Shaping a small helical binder for a Clostridium phage-related protein

One arginine stands out on the surface of this target, a phage-related protein from Clostridium. It projects from a helix and offers two kinds of chemistry: a charged tip that can pair with an acid, and a long hydrocarbon stem that greasy side chains can lean on. Our starting binder, a 66-residue miniprotein with three helices, uses both.

The target sequence, which may be one domain of the protein: MLRKKTNFQSFQSSKGGRMIPLYFDMFDSEAWQSLSANAIKLYLHMLRKYAAKYVKGELLRCNKDNISMPRSEYLKFMAKNTFEKCVDELIDYGFIRIVEYKPMAGSRKVIIYGFNDMWKKYGTDKFHVKEEWKRAKHRSYI

The starting binder: GLSEEEQAEIDFMVLSGMVDILDKYPNAKNAHEEIREVAKVMEGGVSEEEAKKLIADFEESIKANS

Here is the predicted structure of the unmutated complex.
């Protein structure tokens, strides 16, 4: 198994404690246990795309708010309607958010996702999902 | 032991392996449970050889429950 490389060849580290603490705290959470199996699979696909670079203990760069999952990629592992349902699940339980629709050539746009830690507050009065995080607000561009 | 960087790379290897396996067996009924078990083992850190065995055991269980 070869390591995943990002679009930035200088990114070699996933440092930030994310893999180890996320496996432990996240996988036992009520929010995680509420996800469908397909939503879990989609989240792991997105998590595999995460990369961070630290230099001398300082975060140089990361892509936690710059994750894409275009049609050409997700159709390899799920149908469009399933993907849309799973994205909505992940948003609703606080695992991801839509950051923006990024313009591309022609009239096409790419959806940019970000990781969201609101799942840590699921089941409490501090849990919330903002309307601007949801897919339905930008549905015409998916 | 392994450095934090080396352990993070092994963590990504395990994650990538699980993703590939779940794609191969999309109807597995035990994904939540098996991912949780993998996470418990990974919590203490594992060697590359332990990670390869963990992925292989994960695949065996996922396949059996597909």
């Amino acid at each position: 198994m070869l390591r995943k490389k990002t679009n930035f060849q200088s990114f070699q580290s996933s440092k930030g404690g994310r893999m180890i603490p996320l496996y432990f705290d996240m996988f036992d959470s009520e929010a995680w246990q509420s996800l469908s199996a397909n939503a879990i699979k989609l989240y792991l696909h997105m998590l595999r795309k995460y990369a961070a670079k630290y230099v001398k203990g300082e975060l140089l760069r990361c892509n936690k708010d710059n994750i894409s999952m275009p049609r050409s990629e997700y159709l390899k592992f799920m149908a469009k309607n399933t993907f849309e349902k799973c994205v909505d699940e992940l948003i609703d339980y606080g695992f991801i958010r839509i950051v923006e629709y990024k313009p591309m050539a022609g009239s096409r746009k790419v959806i940019i996702y970000g990781f969201n830690d609101m799942w840590k507050k699921y089941g409490t009065d501090k849990f919330h999902v903002k309307e601007e995080w949801k897919r339905a607000k930008h549905r015409s561009y998916i | 032991g392994l450095s934090e960087e080396e352990q993070a790379e092994i963590d990504f290897m395990v994650l990538s392996g699980m993703v590939d396996i779940l794609d191969k067996y999309p109807n597995a009924k035990n994904a939540h449970e098996e991912i949780r078990e993998v996470a418990k083992v990974m919590e203490g850190g594992v060697s590359e050889e332990e990670a390869k065995k963990l992925i292989a055991d994960f695949e065996e269980s996922i396949k059996a429950n597909s």

That arginine is Arg48. The binder's first helix lies against it and the neighboring target residues Lys41, Leu44, His45 and Leu47, while the second helix covers the target's Phe24, Phe27, Asp28 and Trp32. However plausible they look, all structures and binding effects here are predictions, not measurements. Each step alters the baseline, meaning the best design so far, and a change is carried forward only when it yields a new baseline.

Step 1. The predicted effect of Phe12Val/Arg36Leu on affinity is strongly detrimental. The binder's Arg36, on helix 2, forms a salt bridge with the target's Asp28, while Phe12 on helix 1 has no consistent partner. The variant cannot be placed reliably on the target. Losing the charge pair is a likely cause, though the two changes cannot be separated.

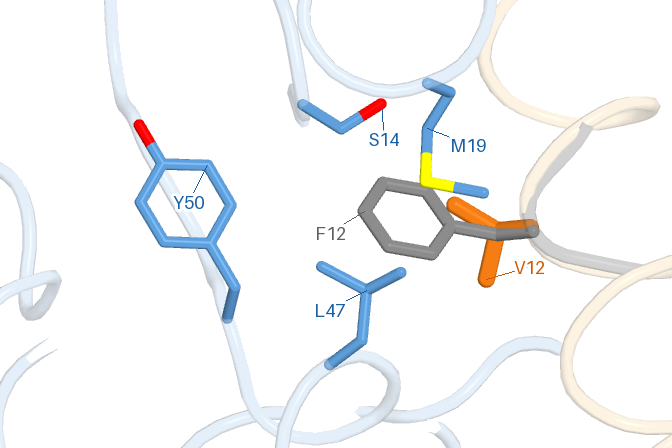
Phe12Val overlaid on the earlier pose, with the old side chain gray, the new one orange, and target residues including Met19, Leu47 and Tyr50 blue. Here and below, any dashes link polar atoms that lie close in one sampled model; the description keeps to bonds found in a majority of the models.

Step 2. Our model suggests that Glu5Thr/Ala39Ile hinders recognition of the target. Ala39 on binder helix 2 rests against the target's Phe27, whereas Glu5 on helix 1 makes no lasting contact. A branched isoleucine may be too bulky beside that ring, but the variant's position is too uncertain to tell.

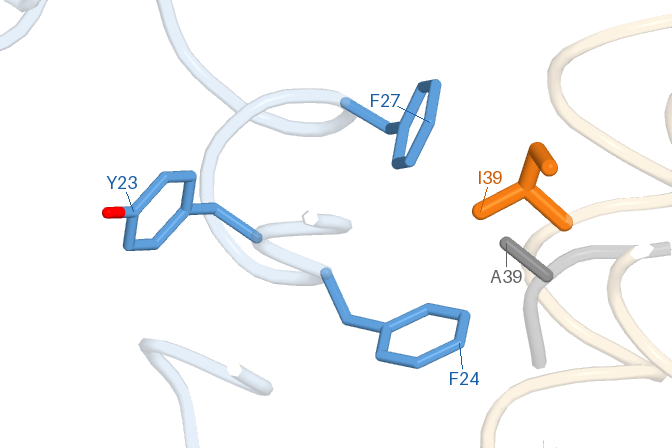
Ala39Ile beside the target's Tyr23, Phe24 and Phe27.

Step 3. According to the prediction, His32Lys/Asp57Ser makes the binder much worse at holding the target. His32 on helix 2 nestles against the target's Trp32, Gln33 and Ile40 and hydrogen-bonds to the Leu35 backbone. The binder's Asp57, on helix 3, has no regular contact. No dependable complex emerges, so either change, or their combination, could be responsible.

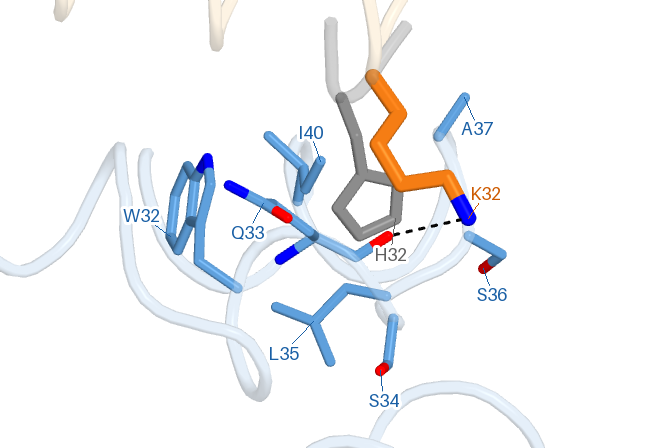
His32Lys with the target's Trp32, Gln33, Leu35 and Ile40.

Step 4. Once Leu15Val/Leu22Ile is made, the binder is expected to grip far more loosely than the baseline does. Both leucines sit on helix 1, where Leu15 meets the target's Leu44, Leu47 and Arg48, and Leu22 lies along its Lys41. The replacements are still greasy, yet the fit becomes uncertain. Both branch closer to the backbone, which suggests that shape matters here.

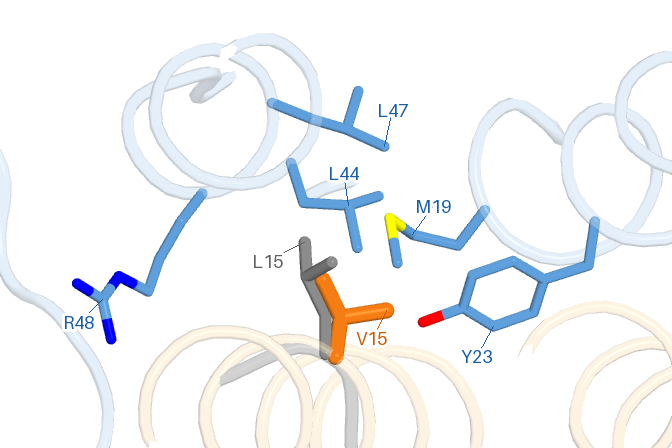
Leu15Val overlaid on the earlier pose, near the target's Leu44, Leu47 and Arg48.

Step 5. The computed binding call for Met13Ile/Leu15Tyr is a large loss. The binder's Met13, on helix 1, has no stable partner, so suspicion falls on Leu15, although the pair proves nothing about either alone. Tyrosine's long, polar-tipped ring may not fit the hydrophobic patch at the target's Leu44 and Leu47. The model finds no convincing arrangement.

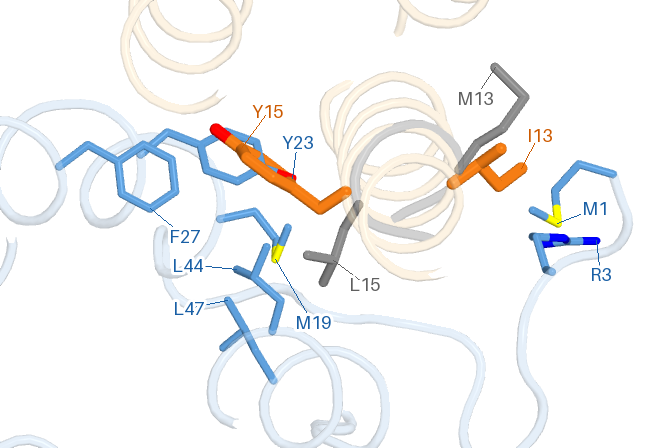
Leu15Tyr and Met13Ile overlaid on the earlier pose, with the target's Arg3, Tyr23, Leu44 and Leu47.

Step 6. For Asp11Ile/Asp23Gln, the expected effect on affinity is severely detrimental. Both changes remove an acid from binder helix 1. Asp11 only grazes the target's Ile20, but Asp23 makes a salt bridge to its Lys41 and a hydrogen bond to its His45. Neutral glutamine cannot replace that charge pair, which may be why no clear binding mode remains.

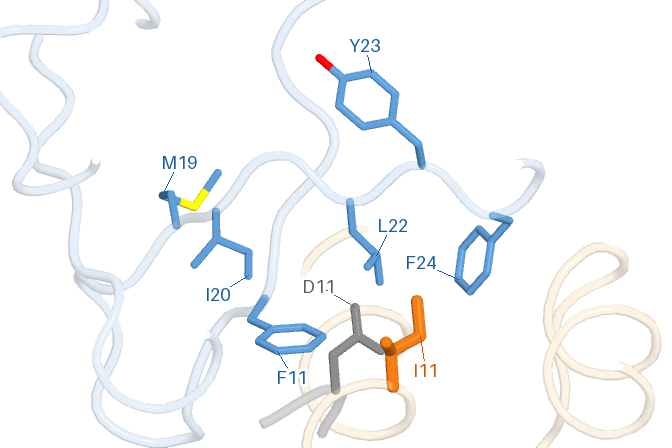
Asp11Ile among the target's Met19, Ile20, Tyr23 and Phe24.

Step 7. Leu22Tyr, the model suggests, greatly hinders recognition. This single change replaces the helix 1 leucine that lies against the target's Lys41, and it is enough to leave the docking unresolved. A compact aliphatic group probably suits the lysine's stem better than a large, rigid ring.

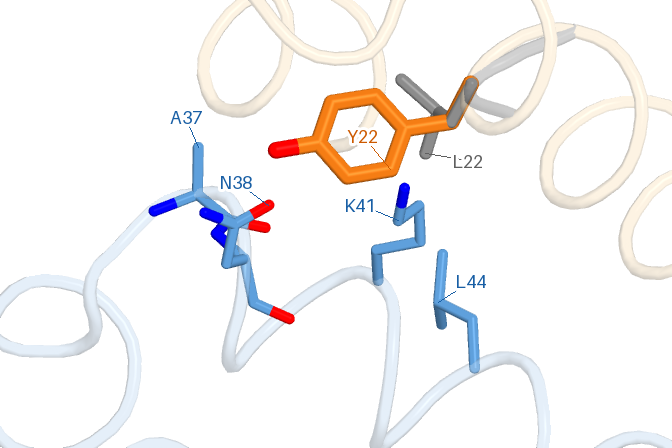
Leu22Tyr overlaid on the earlier pose, near the target's Ala37, Asn38, Lys41 and Leu44.

Step 8. Gly44Glu is predicted to make the binder better at holding the target. Neither residue at this helix 2 position keeps in touch with the target, so contacts do not explain the gain. Glutamate favors a helix more than flexible glycine does and might steady the binder itself. Gly44Glu joins the baseline.

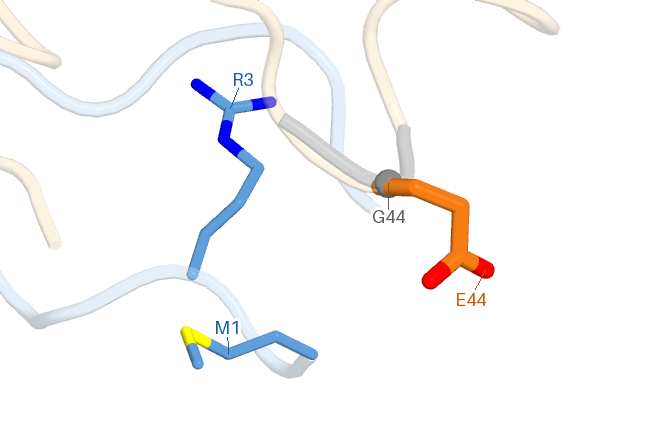
Gly44Glu near the target's Met1 and Arg3, with the old binder overlaid on the new pose.

Step 9. With Val19Leu in place, the modelled grip is far looser than the baseline's. Val19 on binder helix 1 tucks among the target's Leu44, His45 and Arg48. Leucine adds just one carbon and moves the branch outward, yet the binder no longer settles into a clear position. The space seems closely matched to valine.

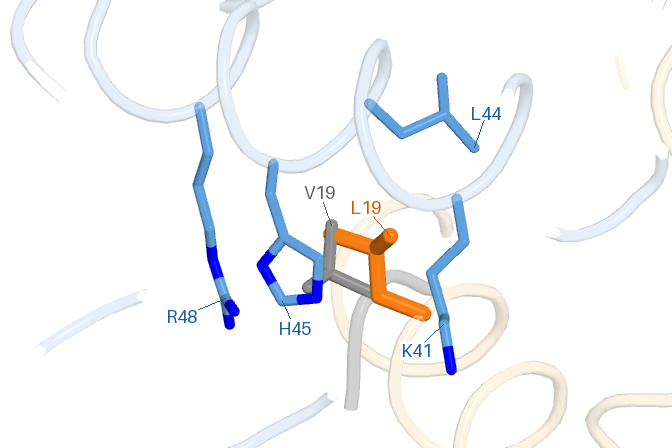
Val19Leu with the target's Lys41, Leu44, His45 and Arg48.

Step 10. The call for Ile35Ser/Glu43Met is a large loss in predicted binding. On binder helix 2, Ile35 presses against the target's Phe27 and Glu43 against its Phe24. Small, polar serine would cover an aromatic ring poorly, but with two changes and no trustworthy structure, that explanation is tentative.

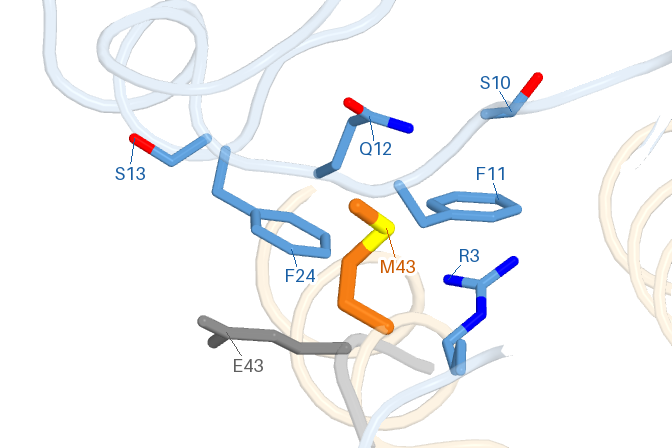
Glu43Met overlaid on the earlier pose, near the target's Arg3, Phe11, Gln12 and Phe24.

Step 11. The modelled effect of Arg36Tyr on affinity is detrimental. In the baseline, the binder's Arg36 leans on the target's Phe27 and pairs with its Asp28. Tyrosine touches both, plus Phe24, but forms no salt bridge. The binder shifts, bringing its Phe12 to the target's Arg18 and its Glu43 to the target's Leu2. The added contact apparently does not repay the lost charge pair.

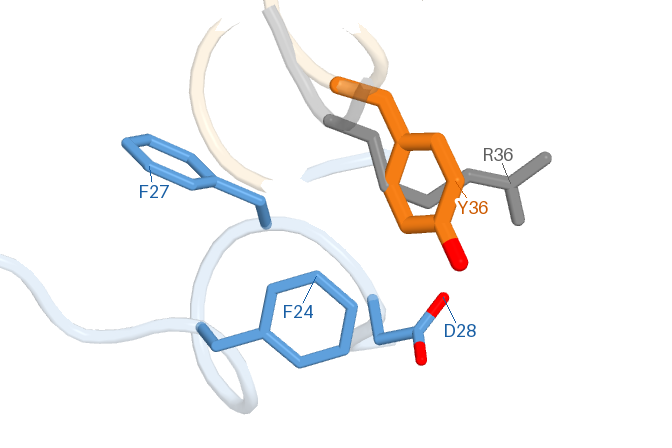
Arg36Tyr with the target's Phe24, Phe27 and Asp28.

Step 12. Our model suggests that Leu22Gln/His32Val badly hinders recognition. Glutamine puts a polar group where the binder's leucine meets the target's Lys41. Valine has no side-chain donor to replace histidine's hydrogen bonds, which in this baseline reach the target backbone at Trp32 and Leu35. Either loss could explain why the variant lacks a credible placement.

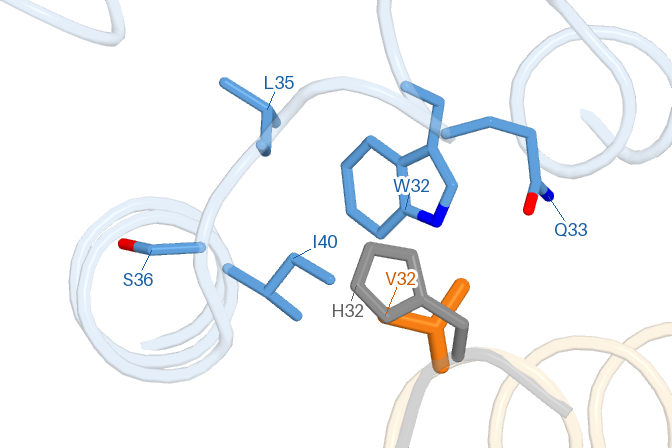
His32Val overlaid on the earlier pose, beside the target's Trp32, Gln33, Leu35 and Ile40.

Step 13. According to the prediction, Ser16Asn/Ala39Gly makes the binder better at holding the target. On helix 1, Ser16 only brushes the target's Arg48, whereas asparagine hydrogen-bonds to it. On helix 2, Ala39 contacts the target's Phe11, Phe24 and Phe27, while glycine just skims the last two. The binder shifts: its Phe12 gains the target's Ile20, its Met42 gains Phe24, and its Arg36 leaves Phe27. Removing a methyl group may let the helix reseat, though neither change can claim the credit alone. Both enter the baseline.

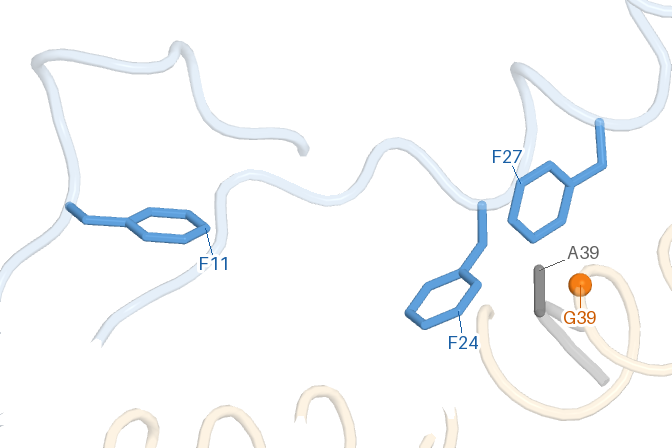
Ala39Gly with the target's Phe11, Phe24 and Phe27.

Step 14. Once Glu43Lys is made, the binder is expected to grip about as tightly as the baseline does. Both side chains lie against the target's Phe24. Lysine gains a salt bridge with the target's Asp25, but a backbone-to-backbone hydrogen bond with its Arg3 disappears. The two effects may cancel, and the baseline keeps Glu43.

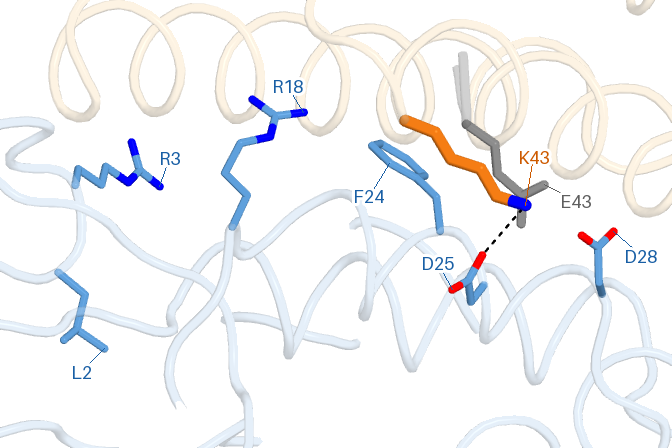
Glu43Lys with the target's Arg3, Phe24, Asp25 and Asp28.

Step 15. The computed binding call for Asn16Ser/Met42Ala is a large loss. Serine keeps the hydrogen bond to the target's Arg48. On binder helix 2, alanine still touches the target's Phe24, but the binder moves and Met42's backbone hydrogen bond to the target's Arg3 is gone. Shortening the methionine looks the likelier cause, since alanine offers the ring much less surface.

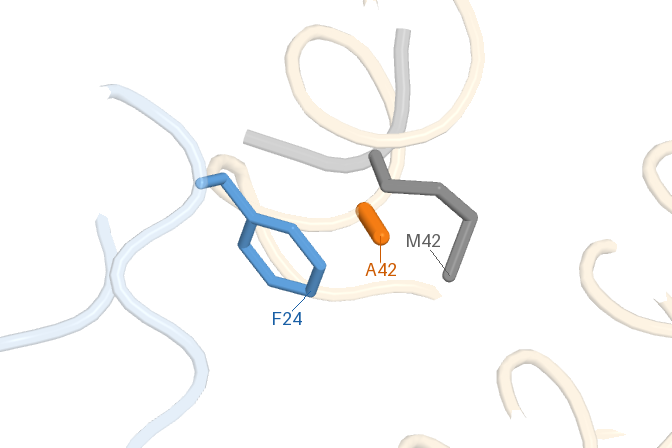
Met42Ala beside the target's Phe24.

Step 16. The predicted effect of Arg36Pro on affinity is highly detrimental. Proline cannot make the binder's salt bridge to the target's Asp28, and it lacks the backbone hydrogen that a regular helix needs. It probably distorts helix 2 as well as removing the charge, and no reliable complex results.

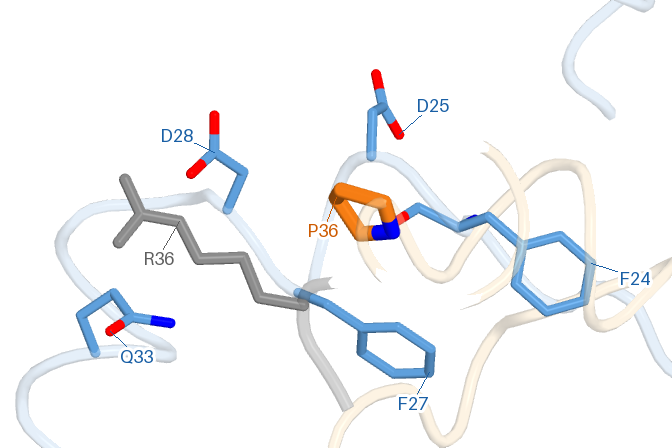
Arg36Pro overlaid on the earlier pose, near the target's Phe24, Phe27 and Asp28.

Step 17. Asp23Glu/His32Phe, the model suggests, sharply hinders recognition. Glutamate keeps the charge that the binder presents to the target's Lys41 and His45, but holds it farther out. Phenylalanine keeps a ring at binder position 32, but cannot hydrogen-bond to the target backbone. The docking becomes uncertain, and either mismatch could contribute.

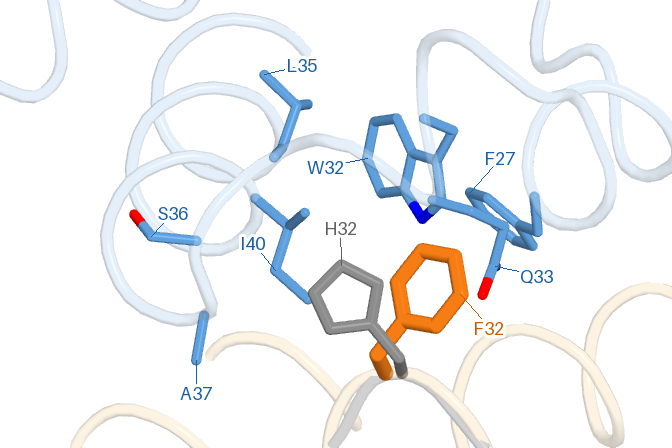
His32Phe overlaid on the earlier pose, with the target's Trp32, Leu35, Ser36 and Ile40.

Step 18. Gly39Trp is predicted to make the binder far worse at holding the target. The binder's Gly39 makes only glancing contact with the target's Phe24 and Phe27, but light contact need not mean spare room. Tryptophan leaves no well-defined fit, presumably because helix 2 passes too close to those rings to admit it.

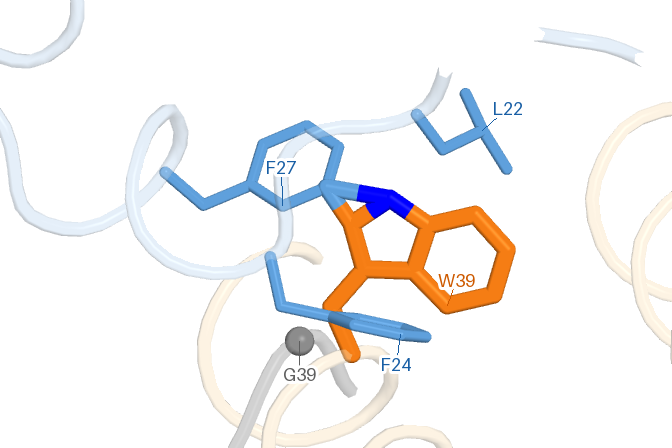
Gly39Trp with the target's Leu22, Phe24 and Phe27.

Step 19. Once Asn16Ser/His32Lys is made, the binder is expected to grip more tightly than the baseline does. Serine preserves the hydrogen bond to the target's Arg48. The binder's His32 bonds to the target backbone at Trp32 and Leu35; lysine bonds at Gln33 and Leu35 and lies against Ala37 and Ile40. Its amino group plausibly suits backbone carbonyls while its stem covers the nonpolar side chains. Both changes are kept. Each also appears in a losing pair, in steps 3 and 15, so the partner change or the surrounding sequence seems to matter.

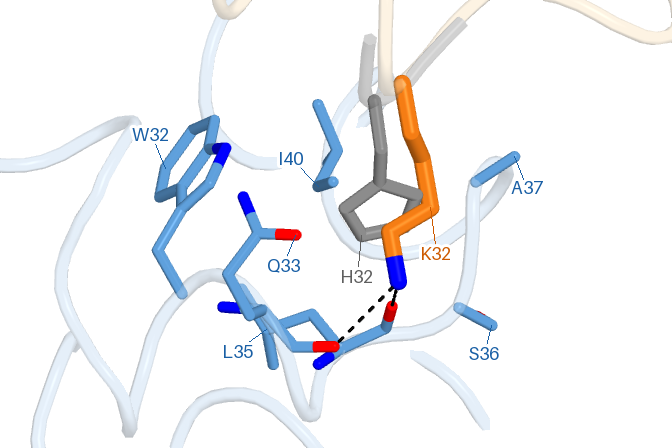
His32Lys with the target's Gln33, Leu35, Ala37 and Ile40.

The design from step 19 is the best overall, with predicted binding far better than the start's. It carries His32Lys, Ala39Gly and Gly44Glu, and position 16 is back to serine.

Its sequence: GLSEEEQAEIDFMVLSGMVDILDKYPNAKNAKEEIREVGKVMEEGVSEEEAKKLIADFEESIKANS

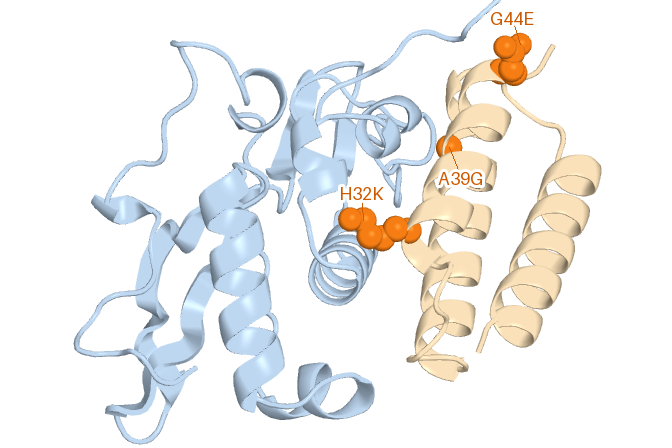
The final complex, with the target pale blue, the binder pale orange, and side chains that differ from the start as orange spheres.

What does this target want from a binder? On helix 1, the predictions favor closely sized aliphatic side chains: Leu15 and Val19 against the target's Leu44 and Arg48, and Leu22 along its Lys41. Polar partners border that strip. The binder's Asp20 and a hydrogen-bonding serine or asparagine at 16 engage Arg48, while its Asp23 meets the target's Lys41 and His45.

On helix 2, they favor a hydrogen-bond donor at 32 that reaches the target backbone around Leu35, with lysine in the best design, and an arginine at 36 to pair with the target's Asp28. The binder's Ile35 and Met42 cover the target's Phe27 and Phe24, and position 39 between them stays tiny. Position 43 accepts either glutamate or lysine, and 44 does better as glutamate than as glycine.

The clearest things to avoid, judging from single changes, are extra bulk at binder positions 19, 22 and 39, and giving up Arg36. Paired changes add more tentative warnings against resizing Leu15, altering Asp23, shrinking Ile35 or Met42, and putting a purely hydrophobic side chain at 32.